The binder covered a surface of a bacterial type II toxin-antitoxin system RelE/ParE family toxin built mainly from strands, where nonpolar side chains lay among charged and polar ones, with helical segments at the edges. All structures and outcomes here were computed rather than measured, so every statement about binding is a prediction drawn from a modelled interface.

Target sequence: MFEVIYNKQAERALLKLPDNLAKRIRKKMRIIAQNPYGHHNNVTKLKDRPGYRLRVGDWRVIYKILDGQVCILVVKIAPRGSVYR

Starting minibinder, 64 residues: MSRRDRRIYFKVIRAYKFRFGSFKSKEALARFARRELRKEGVGKRMAKKLANMIVKIFKAMMSQ

Backbone model:
């Protein structure tokens, strides 16, 4: 089972979200961490860079699998349309 | 890696992840992480391995 690590931007974003949405994001990330390379609904591999995008409502969660470090690193949480900035 | 060593590894990551950038070099971070892991009871060889893994996490955090 991998550890989920949120970077500073992602932690700040979670604190600004409604509590129920932040809990949904954390729960979905824990589920992904149980089987990071398995199939997960609402997850898309990024095309032109390393990493993955998870959709939760109008929000996108960008993460990387750090296989050698047994971690998933969440690098960005943002509304749709702004996640690439 | 034992279950106990993994738990200590994740504990050190959670405790210090936002301080990794405050070290003057990657080597300084590795020495600090190794010392913290050793304090918690991780063996010498495993602590060196886990400290190097922590440096790679820091590099990944900085590369986005």
């Amino acid at each position: 089972m991998f550890e989920v690590i949120y970077n500073k931007q992602a932690e700040r974003a979670l604190l600004k979200l409604p509590d129920n949405l932040a809990k949904r994001i954390r729960k979905k990330m824990r589920i992904i961490a149980q089987n990071p390379y398995g199939h997960h609904n609402n997850v898309t591999k990024l095309k032109d860079r390393p990493g993955y995008r998870l959709r939760v409502g109008d929000w996108r969660v960008i993460y990387k699998i750090l296989d050698g470090q047994v971690c998933i690193l969440v690098v960005k949480i943002a509304p749709r349309g702004s996640v690439y900035r | 890696m034992s279950r106990r060593d993994r738990r200590i590894y994740f504990k050190v990551i959670r405790a210090y992840k936002f301080r990794f950038g405050s070290f003057k070099s990657k080597e300084a971070l590795a020495r600090f992480a190794r010392r913290e892991l050793r304090k918690e009871g991780v063996g010498k060889r495993m602590a060196k391995k886990l400290a190097n893994m922590i440096v790679k996490i820091f590099k990944a955090m900085m590369s986005q």

From the binder's first helix, Tyr9 hydrogen-bonded to the backbone of target Gln69, Phe10 and Arg14 met target Glu3, and Ile13 rested on target Ile5. In the following loop, Lys17 and Phe18 reached the target stretch from Tyr6 to Glu11. The third helix lay across target Ile5, Leu66, Gln69 and Leu73. Each trial changed the incumbent, the best design so far. Below, residues belong to the binder unless marked as the target's.

Trial 1 changed Phe10 to Asp and the terminal Gln64 to Lys, and the modelled interface deteriorated sharply. Phe10 had leaned on target Glu3 and Gln64 on target Val75, but the variant could not be placed reliably. An aspartate beside a glutamate may be repelled, although neither change was tested alone.

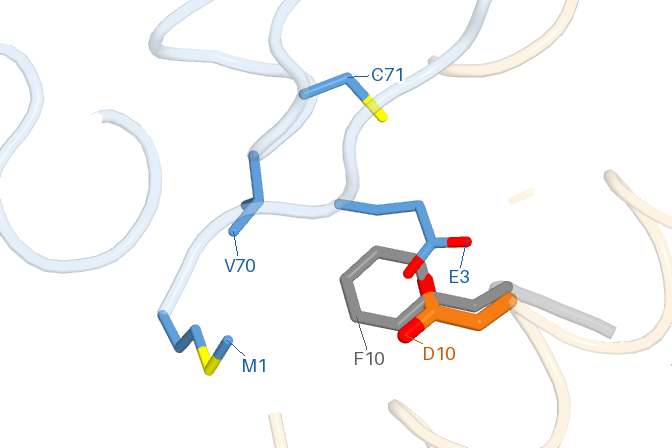
Phe10 to Asp, overlaid on the earlier pose near target Met1, Glu3, Val70 and Cys71, with the old side chain gray, the new one orange and target residues blue. Only one of the repeated predictions is pictured each time, with dashes for its possible hydrogen bonds; the text goes by what most predictions agree on, which may be fewer bonds.

Trial 2 changed Ser22 to Glu, in the loop after the first helix, and the modelled interface improved. Neither side chain held a lasting contact with the target, so the effect was probably indirect. Elsewhere, Arg14 replaced Ile57 against target Ile5, while Ser63 and the backbone of Ala60 gained hydrogen bonds to target Lys64. Glu22 was carried forward.

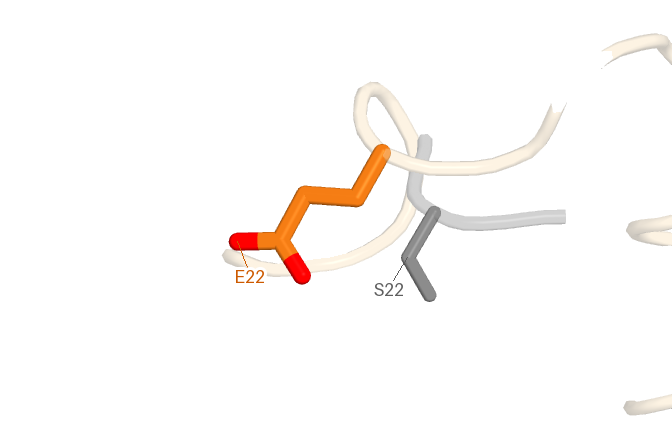
Ser22 to Glu, with no target residue close enough to draw.

In trial 3, Tyr9 to Leu underperformed the incumbent in silico. Tyrosine had lain against target Gln69 and hydrogen-bonded to its backbone, whereas leucine, shorter and without a hydroxyl, kept no steady contact. New contacts between Arg6 and target Val70 apparently did not compensate.

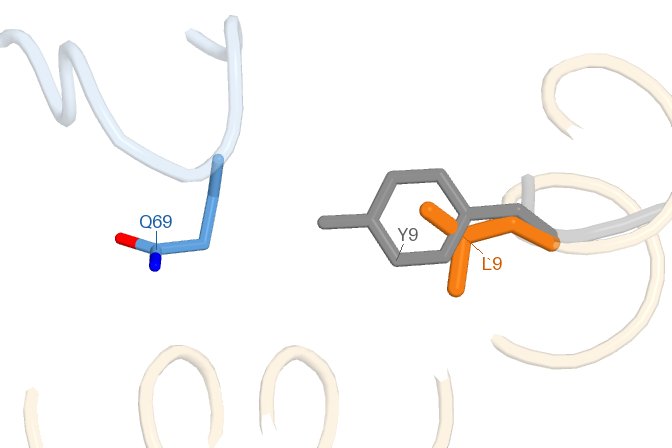
Tyr9 to Leu beside target Gln69.

Trial 4 paired Phe10 to His with Ile57 to Glu, giving a design much less likely to bind, by the model. Phe10 had touched target Glu3, Val70 and Cys71, and Ile57, in the third helix, target Gln69 and Cys71. No dependable pose emerged, perhaps because polar groups are costly to bury around that cysteine.

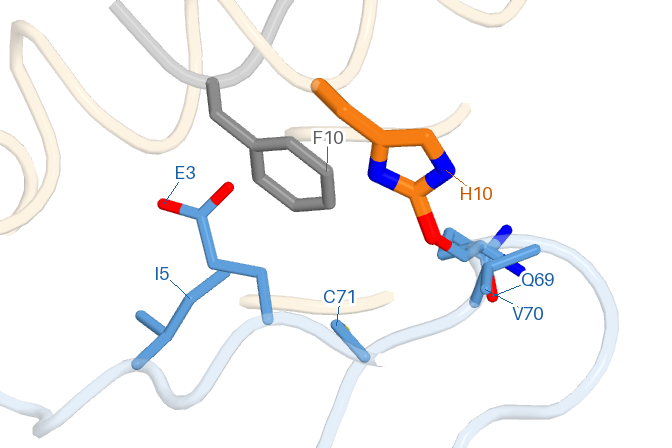
Phe10 to His among target Glu3, Ile5, Gln69, Val70 and Cys71.

With Phe18 to Gln in trial 5, the modelled interface deteriorated. The ring had spread over target Asn7, Lys8 and Glu11, and glutamine held none of them. Even charged side chains have hydrocarbon stems, which probably suit a broad aromatic face better than a flexible amide.

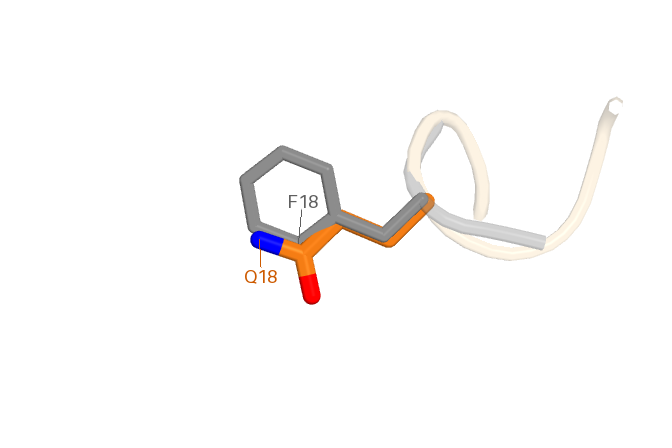
Phe18 to Gln, with the old binder overlaid on the new pose and no target residue close enough to draw.

Trial 6 combined Arg6 to Tyr, Arg14 to Val and Phe18 to Arg, and underperformed heavily in silico. Both original arginines had formed salt bridges from the first helix to target Glu3, and Arg6 had also bonded to the backbone of target Met1. Losing these charge pairs along with the Phe18 ring may explain why no reliable pose was found.

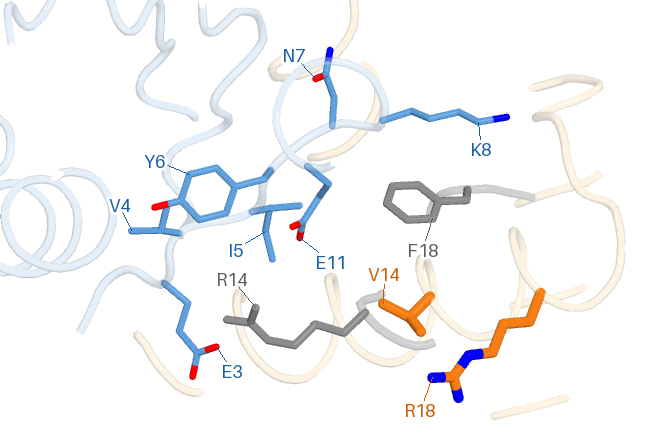
Arg14 to Val and Phe18 to Arg, overlaid on the earlier pose near target Glu3 through Lys8 and Glu11.

Trial 7 changed Phe10 to Asn, Ala60 to Glu and Ser63 to Trp, and the modelled interface deteriorated greatly. Asn10 kept target Glu3 but lost target Val70 and Cys71. In the third helix, Glu60 formed a salt bridge with target Lys64, while Trp63 only grazed that lysine, to which serine had hydrogen-bonded. A new salt bridge was therefore no guarantee of a better design.

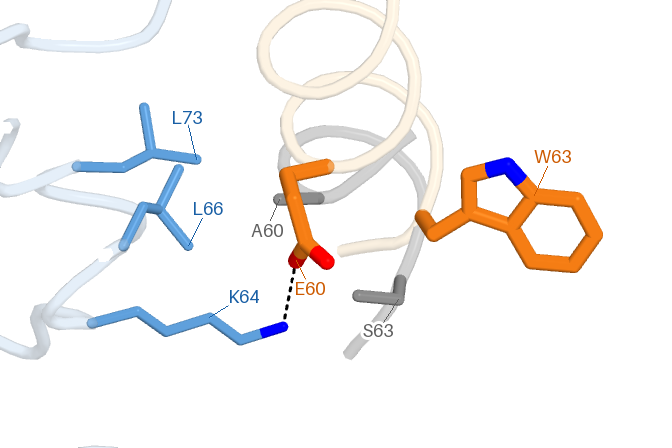
Ala60 to Glu and Ser63 to Trp near target Lys64, Leu66 and Leu73.

In trial 8, Phe18 to Arg and Met61 to Trp made the design far less likely to bind, by the model. Arg18 scarcely reached target Glu11. Met61 had rested on target Leu73 from the third helix, but the bulkier tryptophan lay on target Asn7 and Lys8, formerly covered by Phe18. The binder shifted, and its hydrogen bonds to the backbone of target Met1 and Tyr6 disappeared.

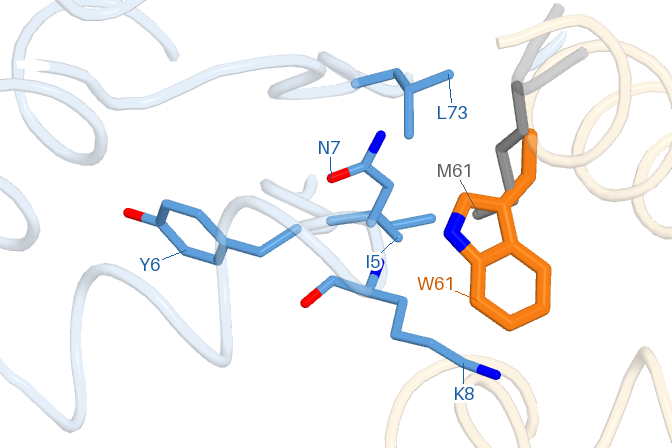
Met61 to Trp near target Ile5 through Lys8 and Leu73.

Trial 9, Arg6 to Leu with Phe10 to Leu, left the modelled interface about as good as before. Both leucines settled on target Val70 in a shifted pose, while Arg6's bonds to target Met1 and Glu3 and Lys17's to target Tyr6 and Glu11 were lost. New nonpolar packing may have offset the polar losses. The incumbent stayed.

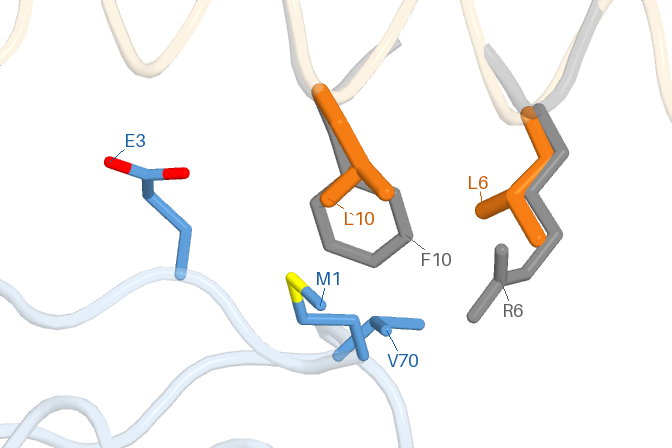
Arg6 to Leu and Phe10 to Leu near target Met1, Glu3 and Val70, with the old binder overlaid on the new pose.

Trial 10 introduced Arg6 to Glu, Tyr9 to Leu and Lys17 to Tyr, and underperformed by a wide margin in silico. Each original residue had hydrogen-bonded to the target backbone, and Arg6 and Lys17 had paired with target Glu3 and Glu11, respectively. The variant had no trustworthy pose, plausibly because it gave up these bonds and brought negative charge toward target Glu3.

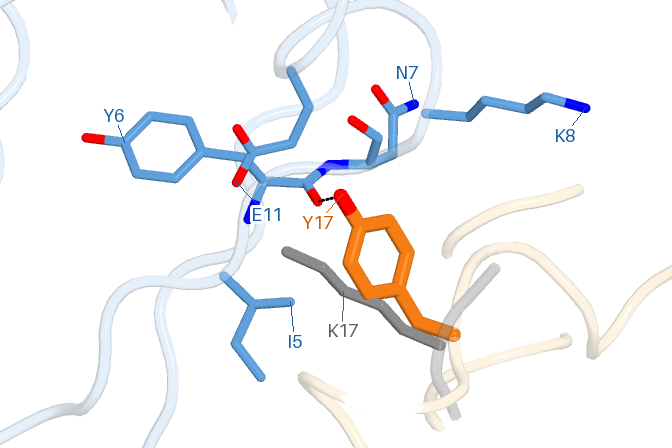
Lys17 to Tyr near target Ile5 through Lys8 and Glu11.

After Phe10 to Ile and Lys17 to His in trial 11, the modelled interface deteriorated markedly. Ile10 retained only target Glu3. His17 rested on target Ile5, without lysine's bond to the backbone of target Tyr6 or its salt bridge to target Glu11. Histidine probably lacked the reach and steady positive charge for that role.

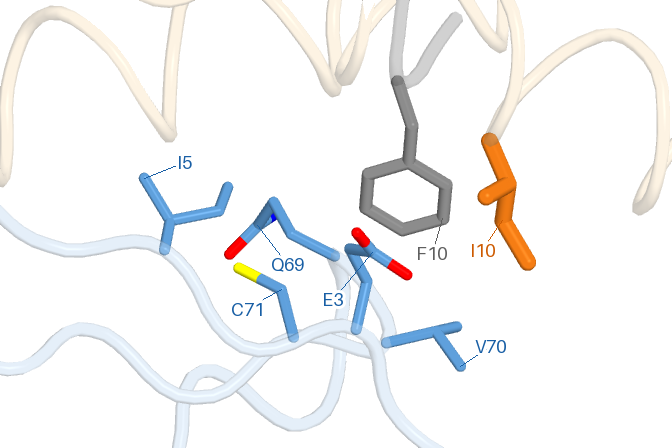
Phe10 to Ile among target Glu3, Ile5, Gln69, Val70 and Cys71.

Trial 12 changed only Met53 to Thr, in the third helix, and the design was much less likely to bind, by the model. Both residues lay against target Gln69, so the contacts did not explain the result. Threonine branches close to the backbone and may have suited the helix poorly.

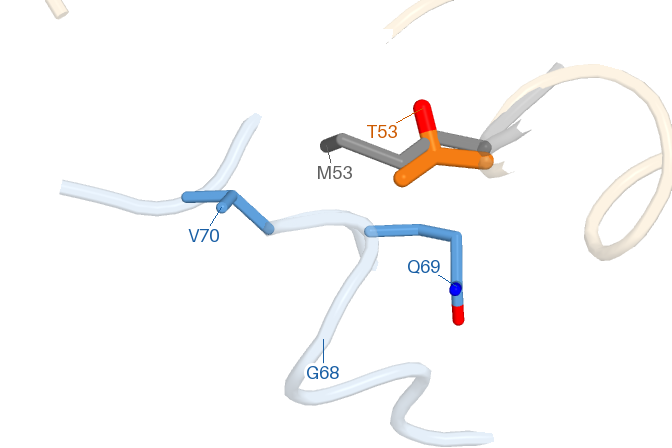
Met53 to Thr beside target Gly68, Gln69 and Val70.

In trial 13, Phe10 to Leu, Lys17 to Asn and Met61 to Ile together underperformed severely in silico. Ile61 preserved the contact with target Leu73, but Leu10 merely brushed its target neighbours. Asn17, like histidine earlier, sat on target Ile5 and left target Tyr6 and Glu11, again suggesting a need for length and charge.

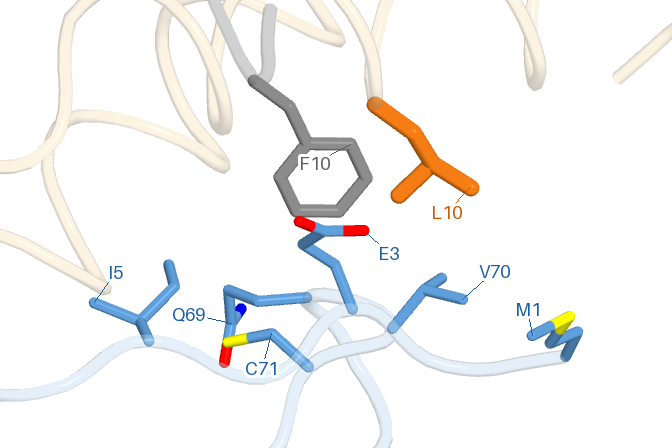
Phe10 to Leu near target Met1, Glu3, Ile5 and Gln69 through Cys71.

Trial 14 changed Met53 to Gly, and the modelled interface deteriorated, though less than with threonine. Lacking a side chain, glycine hardly met target Gln69. Tyr9 also lost its hold on that glutamine and Phe10 left target Val70, suggesting that methionine helped support the neighbouring contacts.

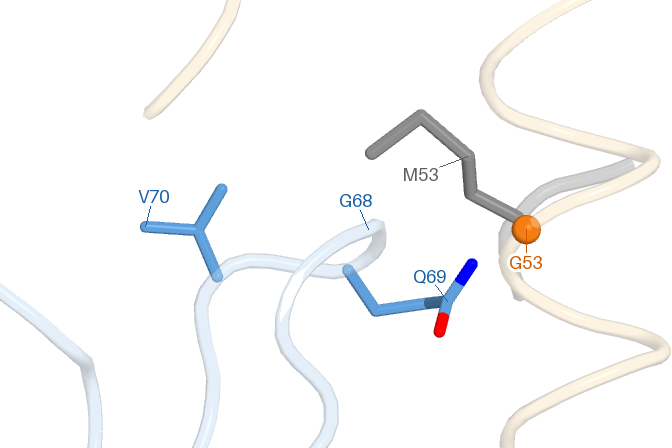
Met53 to Gly beside target Gly68, Gln69 and Val70.

Trial 15 joined Phe10 to Leu with Met53 to Gln, leaving the design far less likely to bind, by the model. Gln53 added a hydrogen bond to target Gln69, but Leu10 kept only target Glu3, and Ile13 and Arg14 came away from target Ile5. The lost packing seems to have outweighed the new bond.

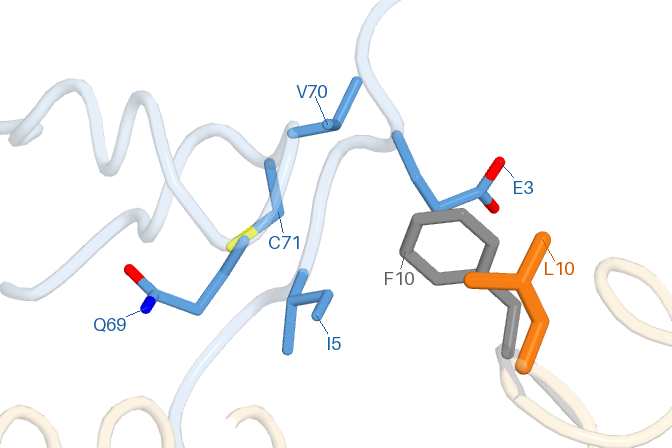
Phe10 to Leu among target Glu3, Ile5, Gln69, Val70 and Cys71.

In trial 16, Ala33 to Leu with Arg34 to Glu outperformed the incumbent in silico. These second-helix positions had no stable target contact before or after. Met61 gained target Asn7, while Tyr9, Phe10 and Ala60 each gave up some contact, so the interface offered no clear explanation. Both changes were carried forward.

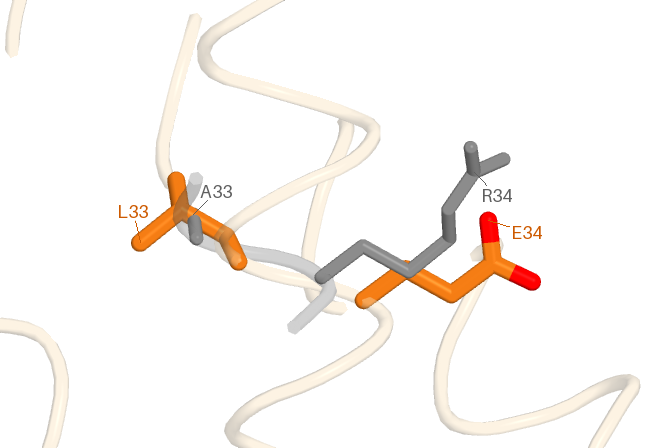
Ala33 to Leu and Arg34 to Glu, with no target residue close enough to draw.

Trial 17, Ile57 to Leu, roughly matched the incumbent in silico and was not kept. Leucine retained target Gln69 and Cys71 but lost target Leu66, while Tyr9 and Phe10 gained packing nearby. The position appeared to tolerate another nonpolar side chain of the same size.

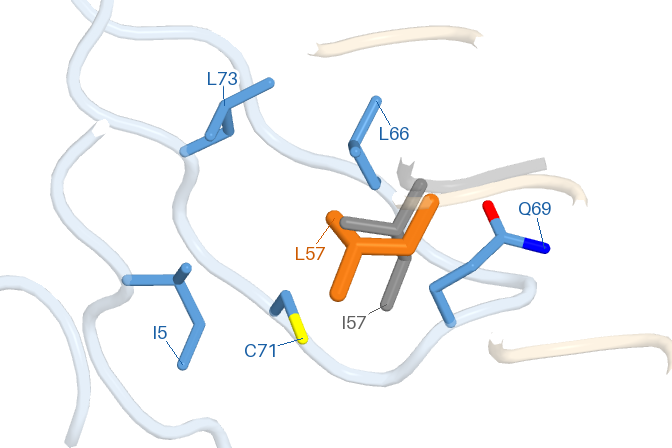
Ile57 to Leu among target Ile5, Leu66, Gln69, Cys71 and Leu73.

Trial 18 changed Phe20 to Val, Lys26 to Tyr and Ala60 to Val, and the modelled interface improved. Positions 20, in the loop, and 26, in the second helix, had no steady target contact in either form. Ala60 had touched target Leu66, whereas the larger valine met target Leu73. That nonpolar fit may have helped, but its share was not isolated. All three changes entered the incumbent.

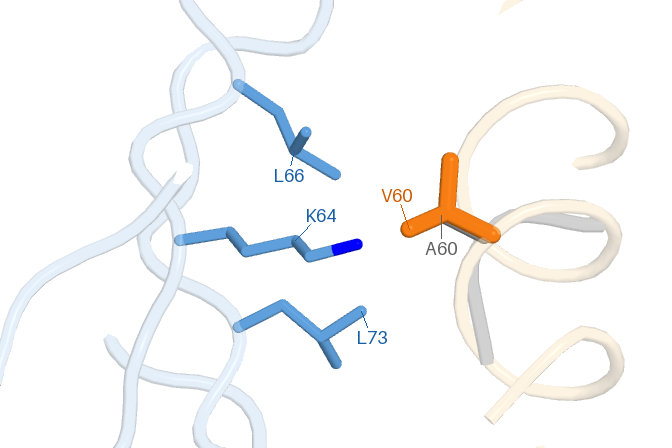
Ala60 to Val near target Lys64, Leu66 and Leu73.

Trial 19 paired Phe10 to Leu with Lys56 to Thr and underperformed greatly in silico. Position 10 still met target Glu3, and position 56, in the third helix, still met target Gln69. The damage may have arisen nearby, where Arg6 let go of target Met1 and Arg14 lost its salt bridge to target Glu3.

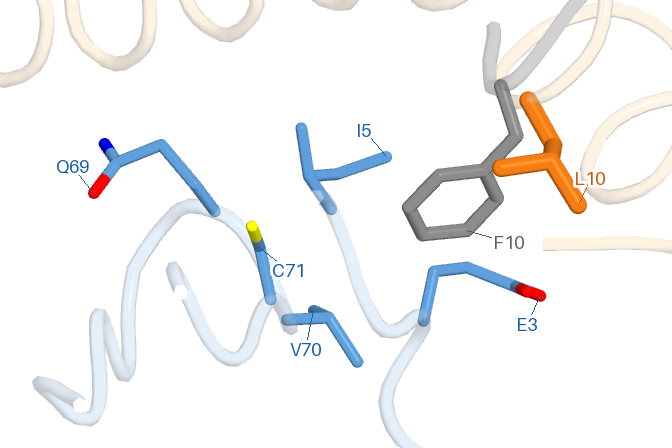
Phe10 to Leu near target Glu3, Ile5, Gln69, Val70 and Cys71.

The best design overall came from trial 18 and was far more likely to bind than the start, by the model, with a confidently predicted interface. It carried Phe20 to Val, Ser22 to Glu, Lys26 to Tyr, Ala33 to Leu, Arg34 to Glu and Ala60 to Val.

Final sequence: MSRRDRRIYFKVIRAYKFRVGEFKSYEALARFLERELRKEGVGKRMAKKLANMIVKIFKVMMSQ

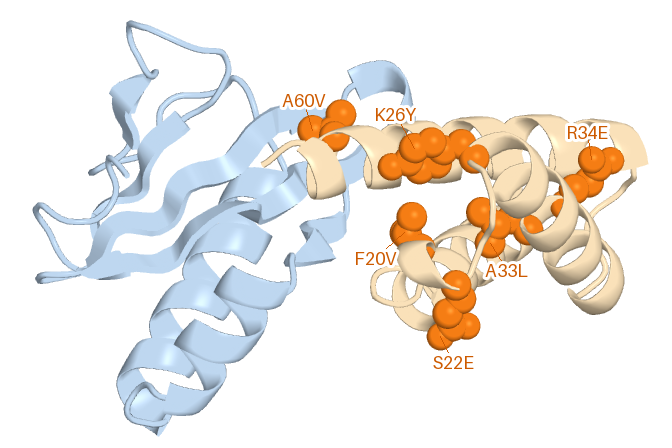
The whole final complex, with the target pale blue, the binder pale orange and side chains that differ from the start as orange spheres.

For this target, the predictions favored long, positive side chains at binder positions 6, 14 and 17, able to pair with target Glu3 or Glu11 and hydrogen-bond to the target backbone. They also favored aromatic rings: Tyr9 at target Gln69, Phe10 at target Glu3, and Phe18 across target Asn7, Lys8 and Glu11. Along the third helix, they favored methionine at 53 and moderately sized nonpolar residues at 57, 60 and 61, over target Leu66, Cys71 and Leu73. The evidence was most direct for Tyr9, Phe18 and Met53, each changed alone, while the other preferences rested largely on combined changes.

The predictions argued against shortening or neutralizing Lys17, removing the rings at 9 and 18, and replacing Met53 with threonine or glycine. Combinations that put polar residues at 10 or 57 also fared poorly, and leucine at 10 was tolerated only alongside Leu6 in a shifted pose. The favored designs kept the main contact residues, and each included changes outside the interface.